# Editing a minibinder against A8XHQ1

The binder covers a surface of the target, UniProt A8XHQ1, made of a helix, an exposed strand edge and side chains from nearby strands.

Target sequence: MVQIWQMEPYPCGDPRLPHHLFPPKKITPDELSKRTGTLYWKLDTLDQVALAKRLTTLKLEHNFKKEDIFTLDAETTANFDDKIEELFEESSVPFEQARMIIEGSAYYDVEDKNGQWVRIFCEYGDLILIPSNTCFRFTTTPKNFVKMRRFYKEEEGN

Starting binder, 87 residues: SKTYRIEIRIEFDSPLEALEAAELFLIKLAEIAREHGLTIRVEIRETEDGKIEIRFEIEGVSEEVAREIAELIREYFPDAEVEIRKE

Backbone model:
């Protein structure tokens, strides 16, 4: 089950720490969707044919025309600290985008309509779709490593 | 050591069949990318004659990996246009 939680209102320190409430308030994918419009799927990466069909359907349904494989790794990424800081800046784009984790882990934070932030702990096989005009930000976990496929319509986001 | 850039262009008549075949190739490329730290970019567009063109750009590959990818391309897409350039 994907881990999603309400973030503390004034997080300070390292963004890569969990920053949940005390006690933690877990959020379901259904609640995530209702609050932020963000969709979540767990993909079956062991059946490559089924995975290919699922991703093909996703690309057709959302008209995703561009894609990359993105790697962030503290051991190999040039200027890792600068890149991590840049990617955590709040962003909003006028188009939807999707992310599928293929190795490692990351946090995607999304802001709901009340200005509250929800953190999604994305791991291997997790796919999220962030709707247009949604404020989001990205960081790794303390493991400082993630590889993901990023899907775009025409312009890219973080 | 030397690194290479690979550009692959493939045309298809049917969008659904093209995307399914390309996605299987992408899943295999993602496995290679995990093992070798590759940068891969993909773009899909409709050509002027109504076909679907898929373009793959792969950067930072060693000679050994370039051969592995070329072999994989021939297996999946015998008619692909392939350009390999030393960086």
């Amino acid at each position: 089950m994907v881990q999603i939680w309400q973030m503390e209102p004034y997080p300070c320190g390292d963004p890569r720490l969990p920053h949940h409430l005390f006690p933690p308030k877990k959020i379901t994918p259904d609640e995530l969707s209702k609050r932020t419009g963000t969709l979540y799927w767990k993909l079956d990466t062991l059946d490559q044919v089924a995975l290919a069909k699922r991703l093909t359907t996703l690309k057709l349904e959302h008209n995703f025309k561009k894609e990359d494989i993105f790697t962030l790794d503290a051991e190999t990424t040039a200027n890792f600290d600068d890149k991590i800081e840049e990617l955590f800046e709040e962003s909003s784009v006028p188009f939807e985008q999707a992310r599928m984790i293929i190795e490692g882990s990351a946090y995607y934070d999304v802001e709901d309509k009340n200005g509250q932030w929800v953190r999604i702990f994305c791991e291997y096989g997790d796919l999220i779709l962030i709707p247009s005009n949604t404020c989001f930000r990205f960081t790794t976990t303390p493991k400082n490593f993630v590889k993901m496929r990023r899907f775009y319509k025409e312009e890219e986001g973080n | 050591s030397k690194t290479y850039r690979i550009e692959i262009r493939i045309e298809f008549d049917s969008p659904l069949e093209a995307l399914e075949a390309a996605e299987l190739f992408l899943i295999k490329l993602a496995e290679i990318a995990r093992e070798h730290g590759l940068t891969i970019r993909v773009e899909i567009r409709e050509t002027e004659d109504g076909k679907i063109e898929i373009r793959f750009e792969i950067e930072g590959v060693s000679e050994e990996v370039a051969r592995e990818i070329a072999e994989l391309i021939r297996e999946y897409f015998p008619d692909a246009e392939v350009e390999i350039r030393k960086e």

The binder's first helix lies along the target helix. Binder I27 rests against target Q48, L51 and A52, while binder E23 forms salt bridges with target K59 and R149. In the binder's second strand, I40, V42 and I44 make backbone hydrogen bonds with target I69, E67 and K65, respectively.

All structures here are predicted, and each binding outcome is computed from the modelled interface rather than measured. Each design is compared with the working design, the best so far.

## Design 1: A21K+L72F

A21K+L72F leaves predicted binding about the same. Binder positions 21 and 72, in the first and second helices, have no consistent contact with the target before or after. The starting binder remains the working design.

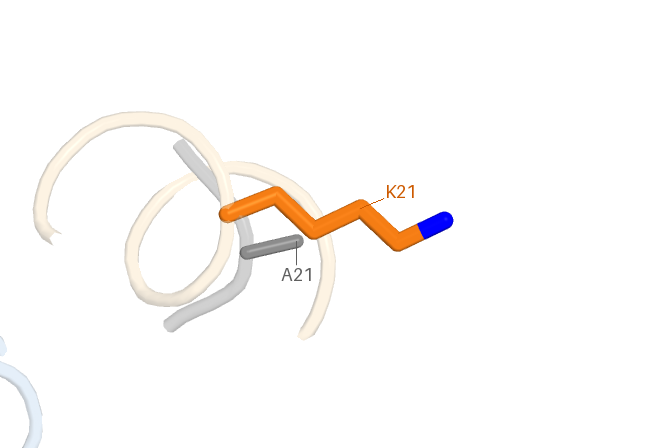
A21K, old side chain gray and new one orange, with no target residue (blue in close-ups) near enough to draw. These views use one predicted model apiece and draw its polar contacts as dashes; some don't hold up in repeat predictions, and the text doesn't count them.

## Design 2: A21K+E63P

With A21K+E63P, predicted binding is much stronger. The contacts do not explain it: neither position engages the target, and binder L19 even loses its contact with target T56. Proline might stiffen the binder's second helix at position 63, but neither edit can be credited alone. Both enter the working design.

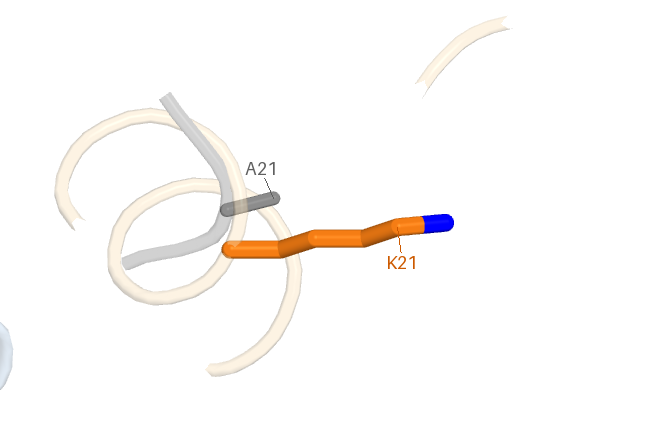
A21K, with no target residue close enough to show.

## Design 3: A22V+P63E

A22V+P63E makes no clear difference to predicted binding. Neither site holds a target contact, though binder A33 and V42 settle against target I69 and E67, respectively. Removing the proline costs nothing evident here, which casts doubt on it as the sole source of the earlier gain. Neither edit is kept.

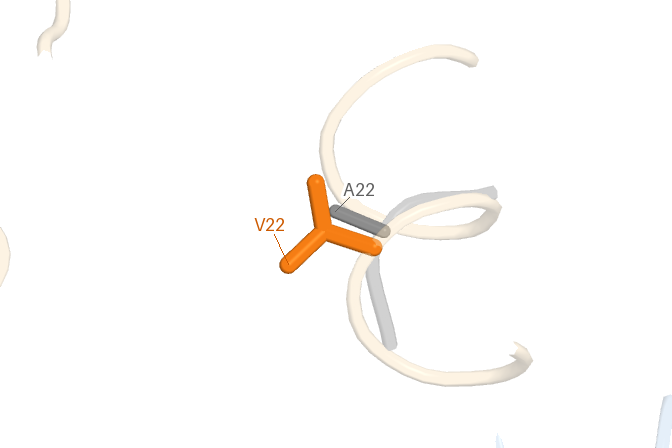
A22V, with no target residue within drawing range.

## Design 4: V65Q

After V65Q, predicted binding is essentially unchanged. Neither valine nor the polar glutamine engages the target from this second-helix position. Elsewhere, hydrogen bonds appear to target T56, D73 and K147, while contacts with target K53 and E103 lapse. The working design keeps V65.

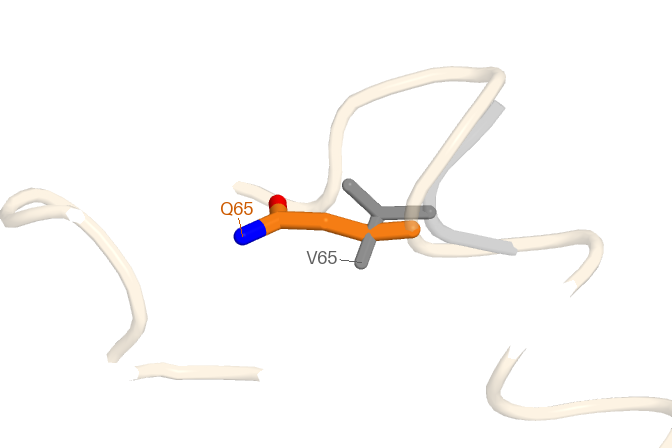
V65Q, with no target residue near enough to appear.

## Design 5: K28E+P63E

K28E+P63E gives weaker predicted binding. K28, in the binder's first helix, hydrogen-bonds to target Q48, whereas glutamate only grazes it. Binder E31 also loses its bond to that glutamine.

Since P63E is tolerated in design 3, K28E is the likelier cause. Lysine can donate a hydrogen bond to the glutamine's amide oxygen, which glutamate cannot, and the new negative charge may push binder E31 aside. Both edits are dropped.

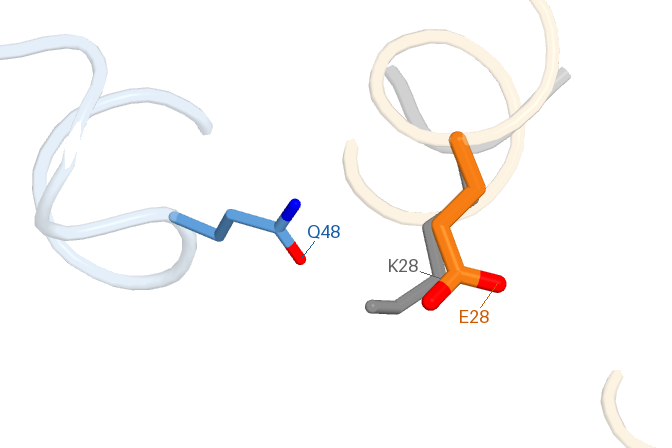
K28E beside target Q48.

## Design 6: A30V+I32L+I40F

For A30V+I32L+I40F, predicted binding is stronger. In the first helix, binder A30 only brushes target I69, but the larger valine reaches target I102 and R149. Nearby, binder R34 gains a hydrogen bond to the backbone of target I102 and a contact with target Y124.

On the binder strand, F40 preserves the backbone bond and side-chain contact with target I69 and also meets target E67. Binder position 32 stays out of the interface. Fuller nonpolar packing against the target's strands plausibly explains the gain, although no edit is isolated. All three carry forward.

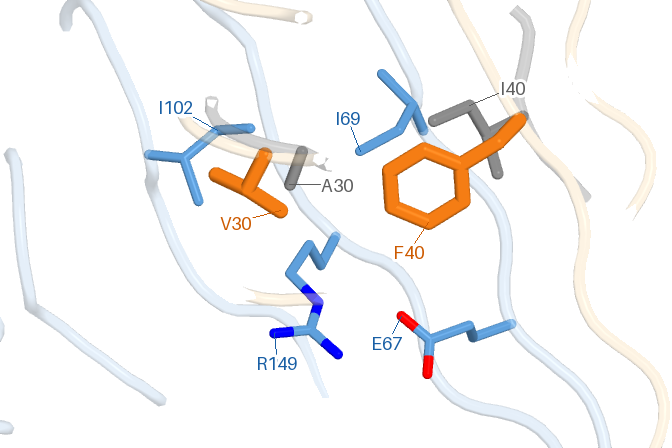
I40F and A30V with target E67, I69, I102 and R149.

## Design 7: R41Y+D49N+E83T

R41Y+D49N+E83T holds predicted binding about level. In the binder's pairing strand, R41 lies against target D68, while tyrosine leans on target K66 instead, so a positive charge seems dispensable here. The loop edit D49N and the fourth-strand edit E83T involve no lasting target contact. The working design stands.

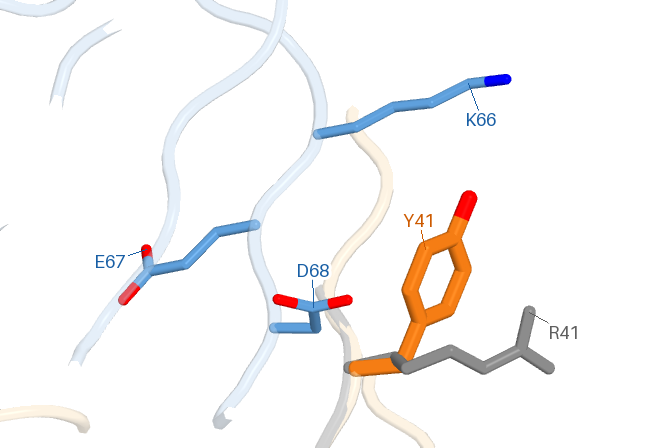
R41Y with target K66, E67 and D68.

## Design 8: L24Y+T39F+V42R

L24Y+T39F+V42R makes predicted binding much weaker. Binder R42 retains valine's backbone bond to target E67 and adds a salt bridge to it, plus a hydrogen bond to the backbone of target F64. However, it also brings positive charge close to target K59.

Binder T39 hydrogen-bonds to the backbone of target I69, and phenylalanine, lacking a hydroxyl, gives that up. At binder position 24, tyrosine keeps leucine's contacts with target V49 and A52 but loses Q48. Repulsion, added bulk and the lost bond may all contribute. None of the edits is kept.

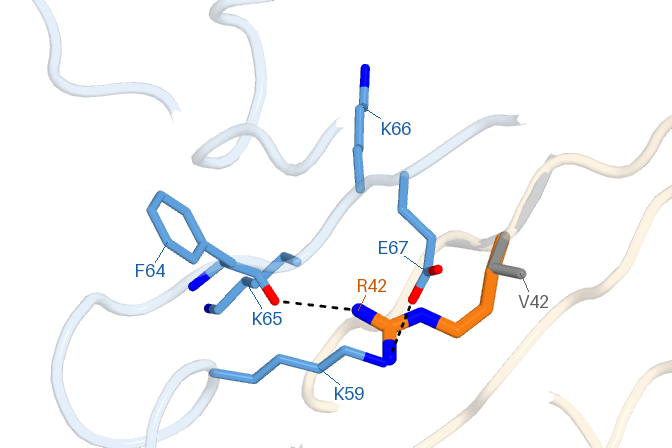
V42R among target K59, F64, K65, K66 and E67.

## Design 9: R55T+E81K

With R55T+E81K, predicted binding hardly moves. These sites in the binder's third and fourth strands form no stable target contact in either version, which probably explains why their charges matter little. The edits are set aside.

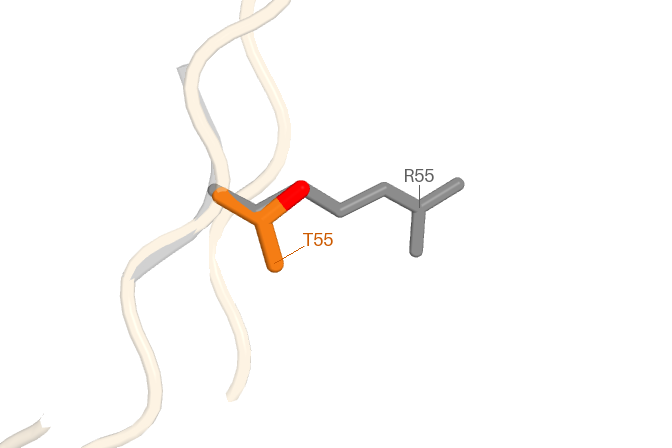
R55T, with no target residue close enough to draw.

## Design 10: E35K+P63E

E35K+P63E yields similar predicted binding. Although binder position 35 belongs to the interface helix, neither charge engages the target from there. Losing the proline again has no apparent cost. The working design retains E35 and P63.

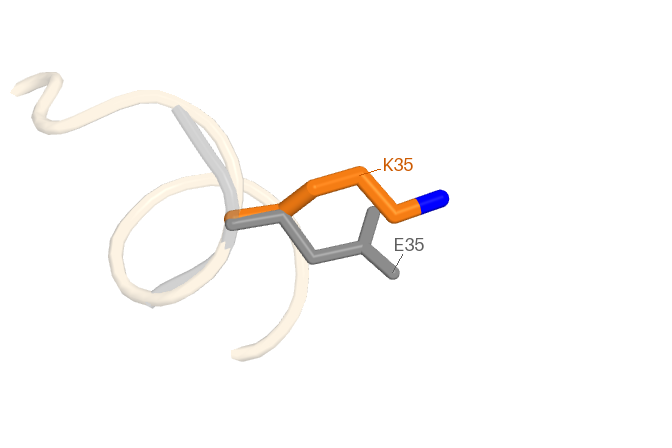
E35K, with no target residue near enough to include.

## Design 11: F40I+E46T+E81K

Under F40I+E46T+E81K, predicted binding stays roughly where it is. Binder I40 gives up the ring's contact with target E67 but keeps both the backbone bond and the packing with target I69. Binder positions 46 and 81 remain out of contact. An aromatic ring at position 40 therefore looks unnecessary, which indirectly points to A30V in design 6. These edits are not adopted.

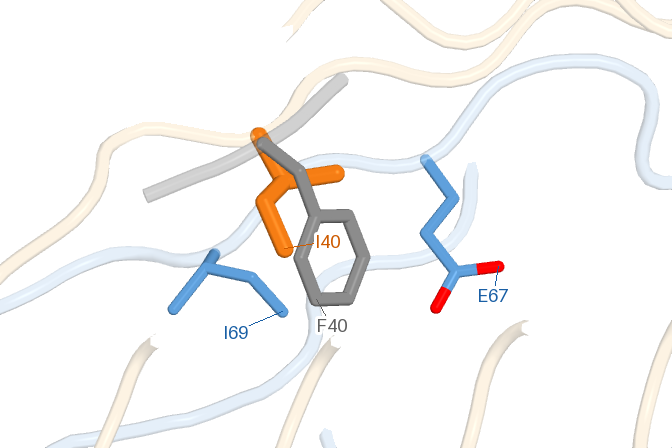
F40I with target E67 and I69.

## Design 12: L26M+F40I+R41Y+F56W

L26M+F40I+R41Y+F56W produces slightly stronger predicted binding. In the first helix, binder L26 only skims target K59, E67 and R149, whereas the flexible, unbranched methionine reaches the nonpolar side chain of target I69. Binder E20 also regains contact with target K53.

Binder I40 maintains the pairing with target I69, while Y41 trades arginine's contact with target D68 for glancing ones. W56, in the binder's third strand, does not engage the target. Methionine is a plausible source of the small gain, but the edits are not separated. All four join the working design.

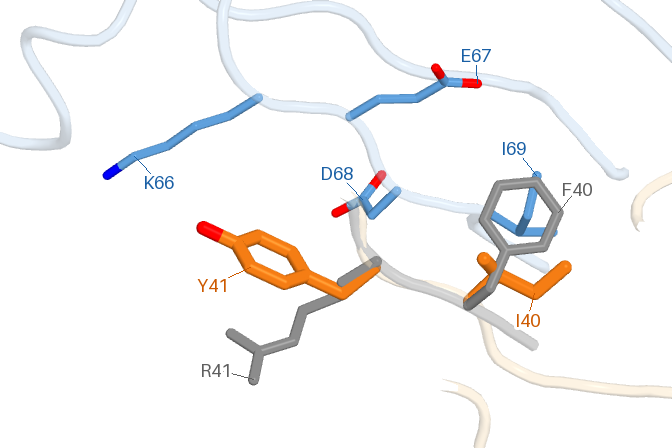
F40I and R41Y with target K66, E67, D68 and I69.

## Design 13: Y41E

Y41E has little effect on predicted binding. The binder's tyrosine lightly touches target K66, E67 and D68, and glutamate just grazes the last two. Even an acid near two target acids is tolerated, suggesting that this side chain contributes little. Y41 stays.

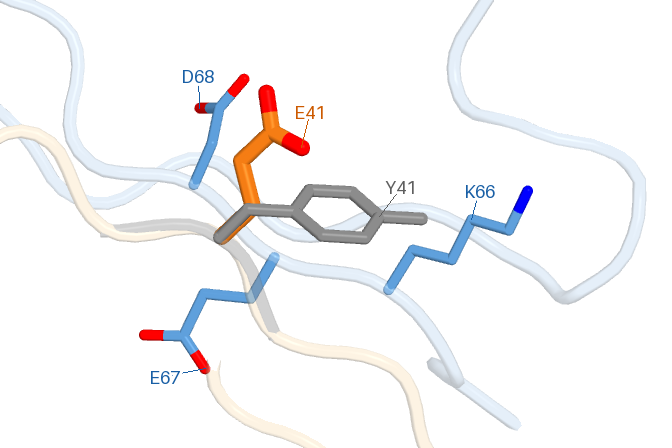
Y41E with target K66, E67 and D68.

## Design 14: V42Y

With V42Y alone, predicted binding is weaker. Tyrosine keeps valine's backbone bond and contact with target E67 and also reaches target K59. Some contacts form elsewhere, but binder L19, M26 and I44 lose their packing against target L60, I69 and K65, respectively.

The ring may be too large for this site, shifting the surrounding interface. That reading also fits the long arginine in design 8. The working design keeps V42.

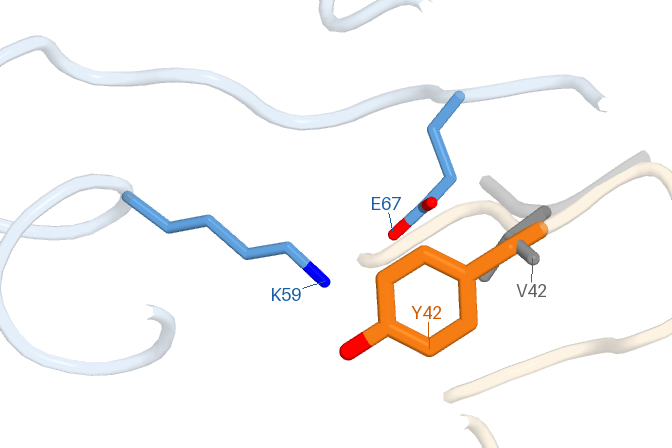
V42Y with target K59 and E67.

## The resulting binder

Design 12 is the best overall, with much stronger predicted binding than the start and a confidently modelled interface. It carries A21K+L26M+A30V+I32L+R41Y+F56W+E63P.

Final sequence: SKTYRIEIRIEFDSPLEALEKAELFMIKLVELAREHGLTIYVEIRETEDGKIEIRWEIEGVSPEVAREIAELIREYFPDAEVEIRKE

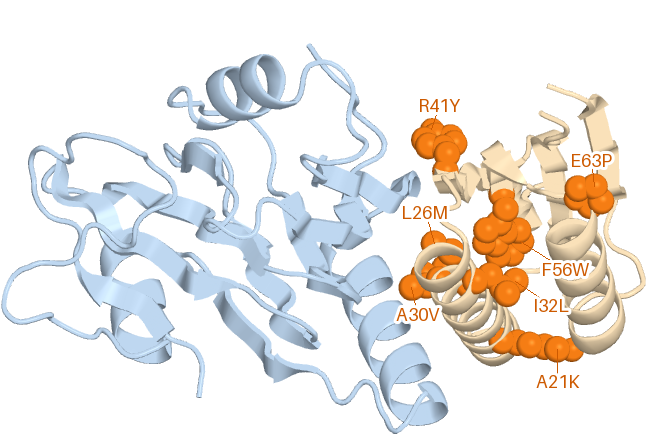
The final complex, with the target pale blue, the binder pale orange and side chains that differ from the start as orange spheres.

## What this target wants

The predictions favor a binder that pairs a strand with target K65, E67 and I69 and lays a helix beside it. On that strand they favor a compact valine at 42 and accept isoleucine or phenylalanine at 40, while position 41 tolerates varied chemistry.

On the binder helix, the favored designs place nonpolar V30 against target I102 and R149 and, more tentatively, M26 against target I69. Binder K28 and E31 supply hydrogen bonds to target Q48, and binder R34 bonds to the backbone of target I102. Binder E23, I27 and I44 also carry the modelled interface, though no edit tests them.

The predictions argue against bulky residues at binder position 42, probably against an acid at 28, and possibly against aromatic replacements at 24 and 39. Most edits outside the interface change little, yet the largest predicted gain comes from such a pair, so contacts alone are an incomplete guide.